Side-chain swaps in a minibinder against a PII-like signaling protein

The target was a bacterial PII-like signaling protein.

Target sequence: MHGYQLTFFTQQDRSHKGLPVAKWLVEQARDIGIGGATLIPAAEGYGHDRRLRSVHFFELADQPLQVTMAVSEMEAERLFARIKEEGVNVFFVKTPIEFGMTGEL

Starting minibinder sequence: STLLYRLRVPLAIAIGPKGRRVLQETIFDVYDNGDGTRTYVATIRRFSLDGELLVEIVETATADPDEEDDGDVLARIHEKAVAELEAQ

All structures and binding effects here were predicted rather than measured, so they may be mistaken.

Trial 1 swapped F to H at position 28, in the binder's third strand, where the phenyl ring lay against target F91 and V93. The variant ranked far worse than the starting design, which remained the reference, the best design so far and the base for the next trial. No reliable bound pose emerged. Histidine is smaller and more polar, and it probably suited this hydrophobic patch poorly.

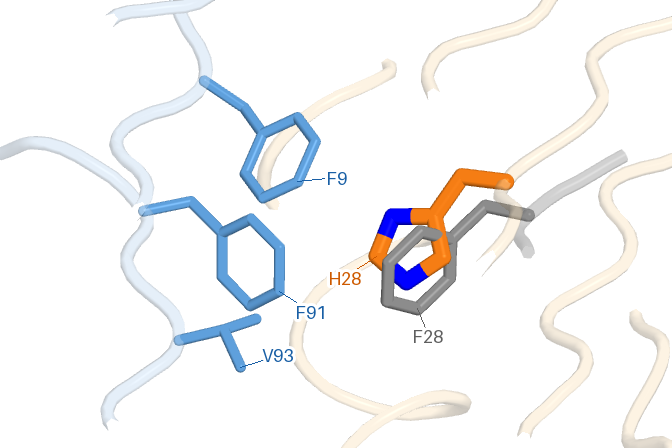
F to H at binder position 28 near target F9, F91 and V93, with the old side chain gray, the new one orange and target residues blue. Throughout, dashed lines are the polar contacts of just the one model drawn; the text counts only contacts that most of the models share.

Trial 2 combined P to M at position 10 with R to E at position 21. Binder P10, in a loop, touched target T68 and hydrogen-bonded through its backbone to Q5, while binder R21, in the third strand, formed a salt bridge with target E98. The pair ranked far worse and was dropped. The binder could not be placed with confidence. Losing proline may have loosened the loop, and glutamate may have repelled E98, but the two effects could not be separated.

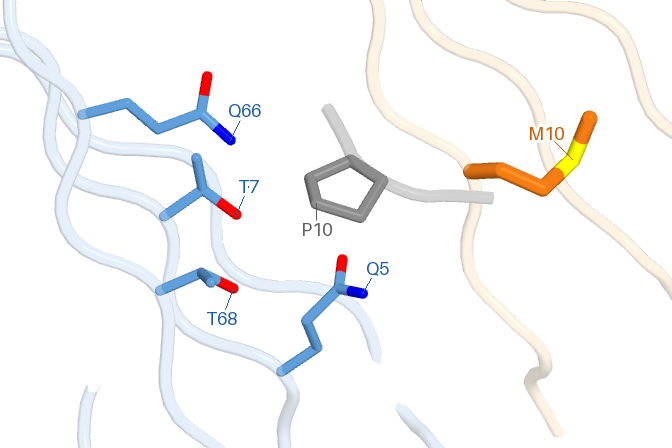
P to M at position 10, with the variant laid onto the earlier design's pose beside target Q5, T7, Q66 and T68.

Trial 3 changed V to S at position 9, a loop residue resting on target F9 and V93. It ranked far worse, and valine stayed. The modelled complex was too uncertain to assign contacts. A small, polar serine likely left these nonpolar target side chains poorly covered.

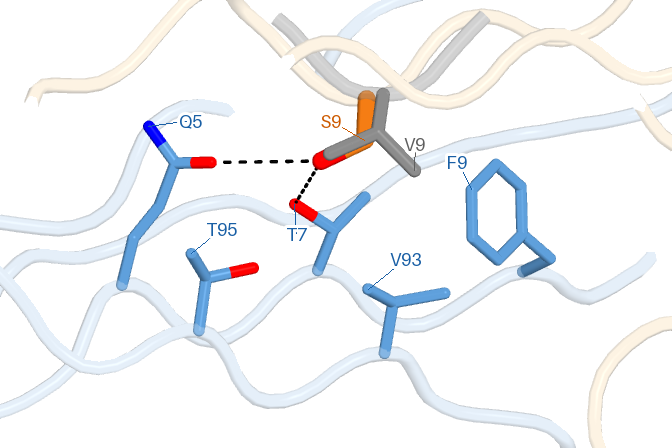
V to S at position 9, with target T7, F9 and V93 among the residues shown.

Trial 4 swapped L to Y at position 11, where the loop leucine only grazed target Q5. The ranking was essentially unchanged, so leucine was retained. Tyrosine made equally little contact with Q5, and binder I15 lost its contact with target E98. Position 11 seemed too peripheral for a larger ring to help.

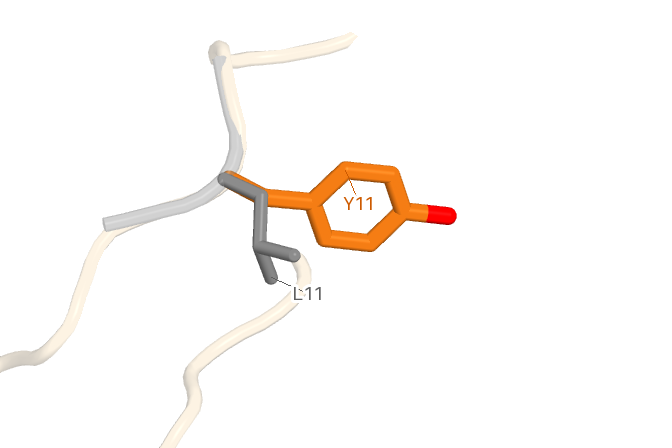
L to Y at position 11, with no target residue close enough to be drawn.

Trial 5 changed G to F at position 71, in the binder's helix, where glycine hardly reached target F91. This design ranked better and became the reference. The new ring settled against target F9, T10, Q11 and F91. Filling space that glycine had left open probably outweighed the losses elsewhere: binder I15's contact with target E98 and binder D72's hydrogen bond to target N89.

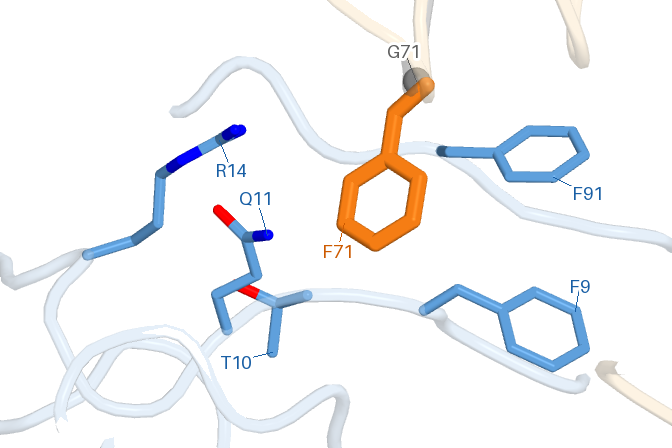
G to F at position 71, beside target F9, T10, Q11, R14 and F91.

Trial 6 swapped T to R at position 2, a first-strand residue that brushed target Y46. It ranked about level with the reference and was not carried forward. Arginine found no consistent target partner, which suggested that its length and charge added little at this edge.

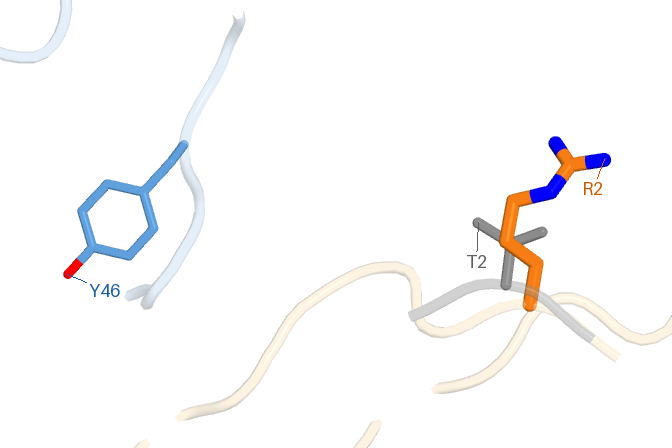
T to R at position 2, shown with target Y46.

Trial 7 changed L to F at position 7, in the first strand, where leucine sat against target F9, A42 and P64. The swap ranked better and joined the reference. Phenylalanine kept those neighbors and also reached target L65 and Q66. Binder R6 shifted its backbone hydrogen bond from target E44 to A43, binder V9 gained contact with target T7, and binder I13 formed a backbone hydrogen bond with target E98. The larger ring apparently filled its site more completely and may have adjusted how the binder sat.

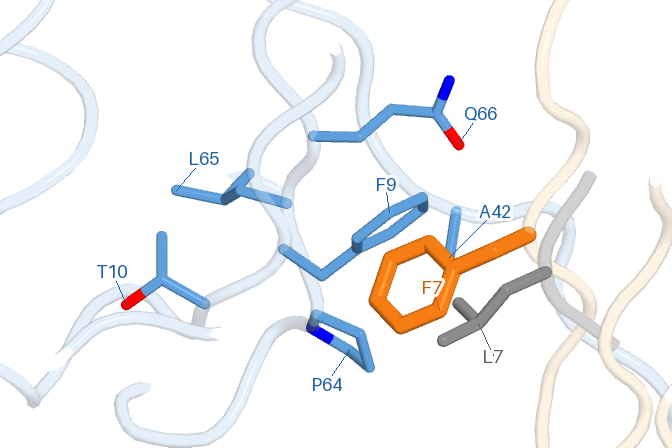
L to F at position 7, among target F9, A42, P64, L65 and Q66.

Trial 8 paired Y to D at position 5 with I to M at position 15. Binder Y5, in the first strand, covered target A42 and P64. Binder I15, in the second, touched target H2, P96 and I97 and shared a backbone hydrogen bond with P96. Together the swaps ranked worse, and neither was kept. Aspartate formed a salt bridge with target R50 in place of the ring's contacts, while methionine held P96 and I97 but lost H2. Binder F7 also lost target L65 and Q66, and binder R6's hydrogen bond returned to target E44. The salt bridge seemingly did not repay the lost packing, though neither swap could be blamed alone.

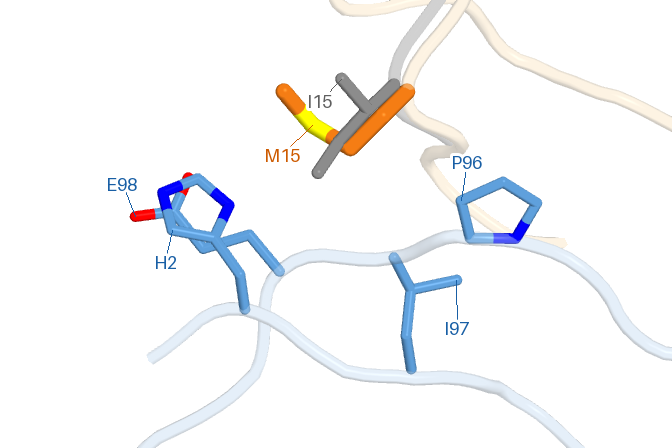
I to M at position 15, next to target H2, P96, I97 and E98.

Trial 9 swapped F to Y at position 71, whose ring then contacted target F9, T10, Q11 and R14. Tyrosine ranked better, giving a new reference. It preserved those contacts and added hydrogen bonds to the target's T10 backbone and to Q11. The gain likely came from the hydroxyl finding polar partners while the ring stayed packed.

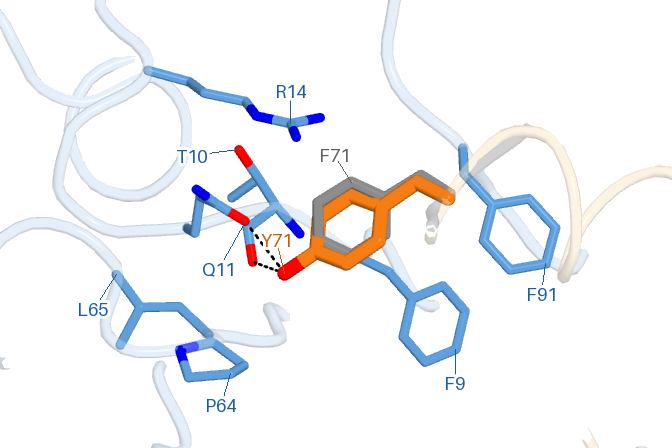
F to Y at position 71, with target F9, T10, Q11 and R14 in view.

Trial 10 combined A to P at position 14 with Y to F at position 71. Binder A14, in the second strand, lightly touched target T95, P96 and I97, and binder Y71 made the contacts just described. The result ranked far worse and was discarded. F71 still packed but lacked the hydroxyl's bonds. Binder I13 and I15 lost their backbone hydrogen bonds to target E98 and P96, and binder V9 lost contact with target T7. Undoing trial 9 presumably explained part of the drop, and proline, which fits poorly in strands, may have added to it by distorting the pairing.

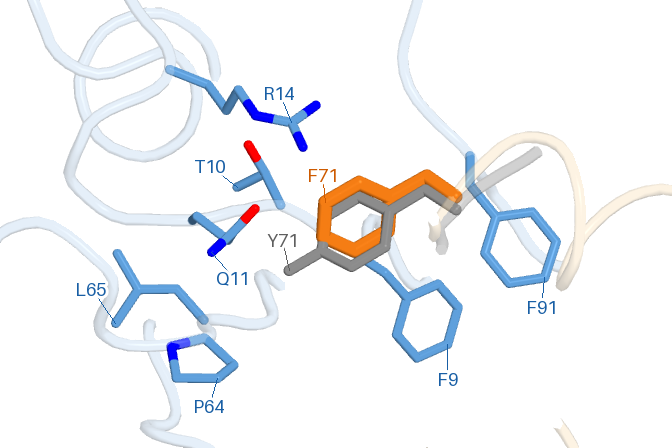
Y to F at position 71, near target F9, T10, Q11, R14 and F91.

Trial 11 changed V to L at position 9 and A to V at position 12. Binder V9 contacted target T7 and V93, while binder A12, in the second strand, only skimmed target Q5 and I97. This combination ranked better, and both swaps entered the reference. L9 reached target F9 as well as T7 and V93, V12 pressed against target Q5 and I97, and binder Y5 gained contact with target A42. The hydrogen bonds from binder P10 to target Q5 and from binder Y71 to target Q11 disappeared. Fuller nonpolar packing probably compensated, although each swap's share was unknown.

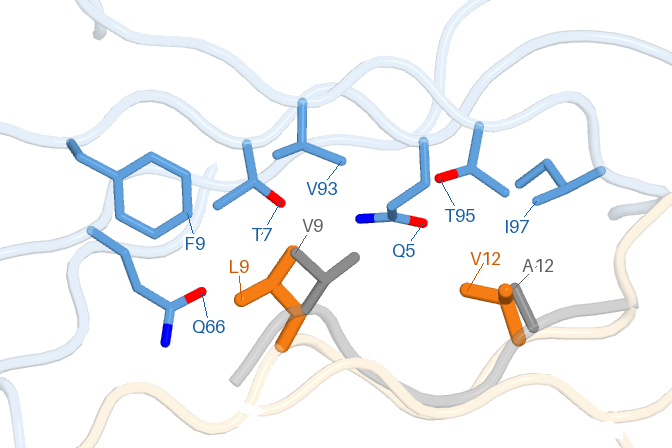
V to L at position 9 and A to V at position 12, with target Q5, T7, F9, V93 and I97.

Trial 12 swapped Y to A at position 5, where the ring lay over target A42 and P64. Alanine ranked far worse, leaving the reference as it was. It touched only P64, and binder F7 lost contact with target L65. As in trial 8, removing this ring coincided with poorer packing at F7, so tyrosine may have both covered the target and supported its neighbor.

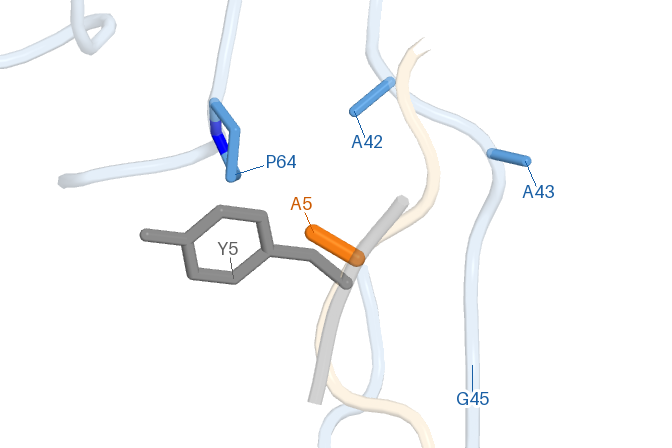
Y to A at position 5, beside target A42, A43, G45 and P64.

Trial 13 changed L to H at position 74, a helix residue leaning on target F91. The design ranked worse and was set aside. Histidine still met F91, but binder Y71 lost contact with target Q11 and F91. The more polar side chain may have been a poorer partner for F91 and disturbed the nearby tyrosine.

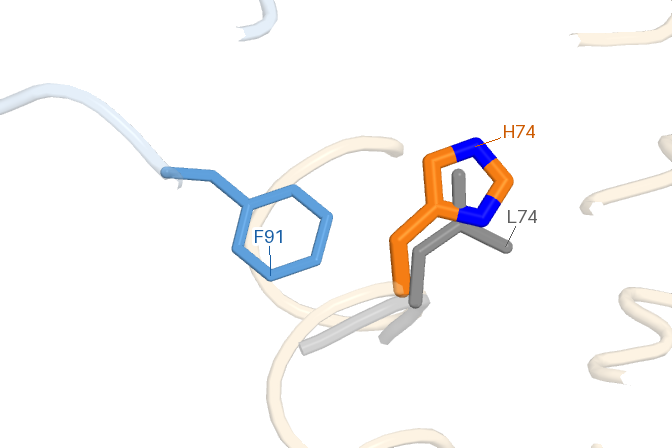
L to H at position 74, shown with target F91.

Trial 14 paired F to E at position 7 with D to N at position 69. Binder F7 nestled among target F9, A42, P64, L65 and Q66, and binder D69, in a loop, formed a salt bridge with target R14. The variant ranked far worse, and both swaps were rejected. No dependable binding arrangement was predicted. Putting a charge into a largely nonpolar site and neutralizing the partner of R14 were both plausible causes, but neither was tested alone.

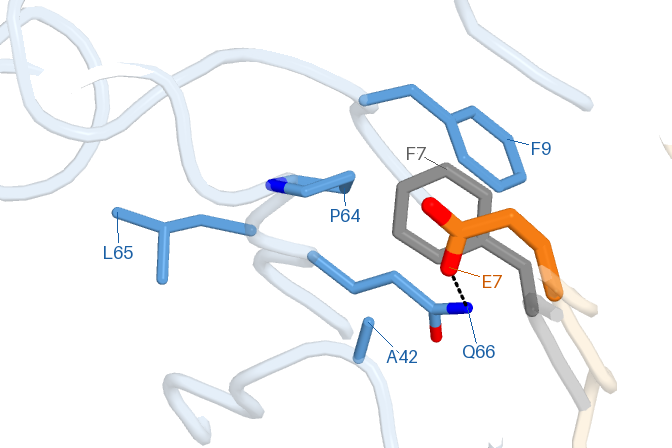
F to E at position 7, with target F9, A42, P64, L65 and Q66.

Trial 15 swapped I to A at position 13 and I to L at position 15. These second-strand residues made backbone hydrogen bonds to target E98 and P96, respectively, and I15 also rested on target P96 and I97. The pair ranked worse, so both isoleucines stayed. A13 only brushed P96 and I97, and L15 had no persistent target contact. Isoleucine favors a strand conformation more than either replacement, which may explain how side-chain swaps cost backbone bonds.

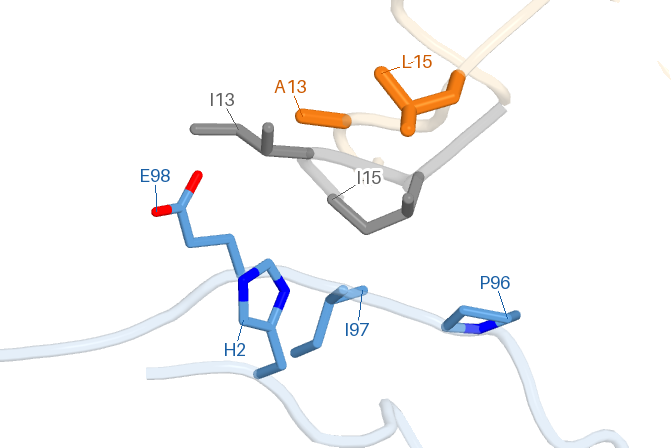
I to A at position 13 and I to L at position 15, alongside target H2, P96, I97 and E98.

Trial 16 changed Y to M at position 71, where tyrosine touched target F9, T10, Q11, R14 and F91 and hydrogen-bonded to the T10 backbone. Methionine ranked worse and was not adopted. It retained only the F9 contact, although binder R21 gained packing against target E98. A flexible chain apparently could not replace the broad ring and its hydroxyl.

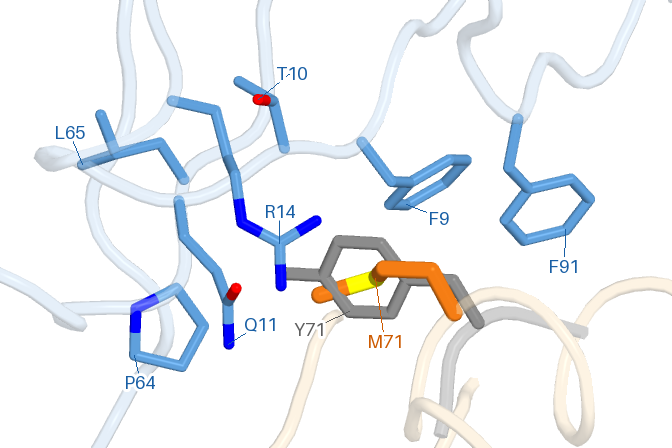
Y to M at position 71, shown with target F9, T10, Q11, R14 and F91.

Trial 17 swapped A to N at position 75, where the helix alanine sat against target F91. It ranked far worse, and the reference held. Asparagine still touched F91, so the contacts did not explain the drop. One possibility was that a larger, polar side chain was costly in a snug nonpolar spot.

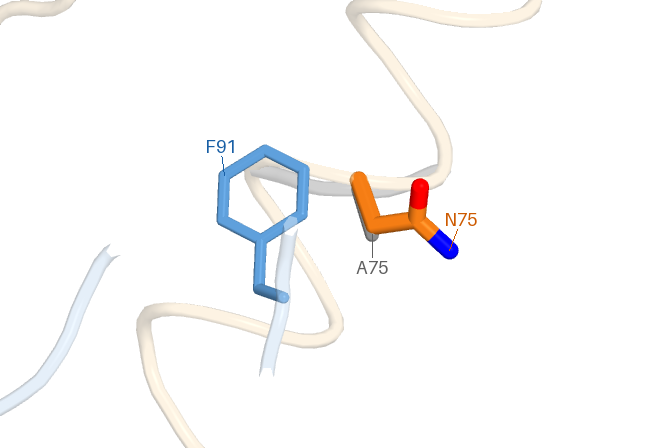
A to N at position 75, next to target F91.

Trial 18 changed A to V at position 14, where alanine made glancing contact with target T95, P96 and I97. This swap ranked far worse and was dropped. Valine grazed T95 and P96, but binder I13 and I15 lost their backbone hydrogen bonds to target E98 and P96, and I15 no longer rested on P96. The same bonds had vanished in the proline variant of trial 10, suggesting that extra bulk near this backbone kept the strands apart.

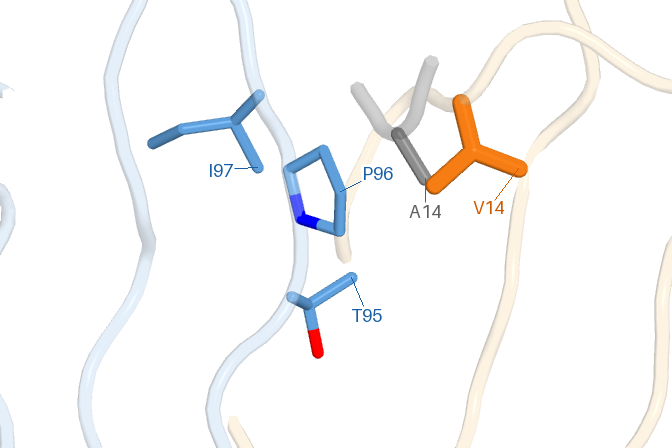
A to V at position 14, beside target T95, P96 and I97.

The best design overall came from trial 11. It carried L to F at position 7, V to L at position 9, A to V at position 12 and G to Y at position 71. It ranked far better than the start, and its interface was predicted with confidence.

Final sequence: STLLYRFRLPLVIAIGPKGRRVLQETIFDVYDNGDGTRTYVATIRRFSLDGELLVEIVETATADPDEEDDYDVLARIHEKAVAELEAQ

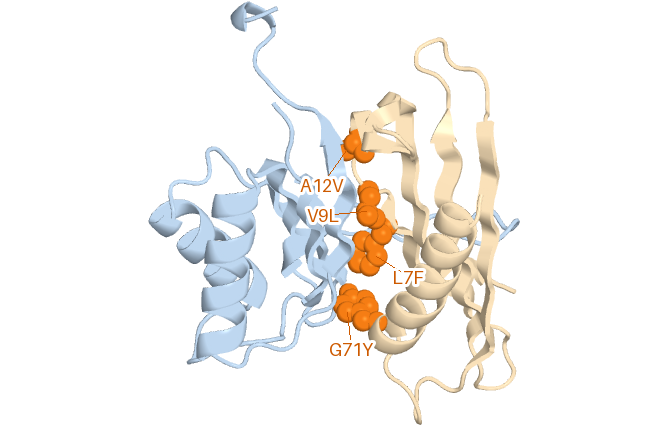
The whole final complex, with the target pale blue, the binder pale orange and the side chains that differ from the start as orange spheres.

Overall, the predictions favored hydrophobic cover over the target's strands. At binder position 7, phenylalanine outdid leucine in the site around target F9, A42 and P64, with binder Y5 alongside. Target F91 and V93 were covered by binder F28, with the helix residues L74 and A75 also meeting F91. Leucine at binder position 9 and valine at 12 were favored as a pair. Position 71 did best with tyrosine, whose ring filled the space by target F9 and F91 while its hydroxyl bonded to the target's T10 backbone.

The predictions also favored keeping the binder's second strand paired with target P96 through E98, with isoleucines at positions 13 and 15 and a small alanine between them. The salt bridges from binder R21 to target E98 and binder D69 to target R14 persisted, although their individual value was never isolated. The swaps at peripheral positions 2 and 11 made little difference. The changes to avoid, by these predictions, were polar or charged side chains at the nonpolar contacts, loss of the rings at positions 5 and 71, and proline or valine at position 14.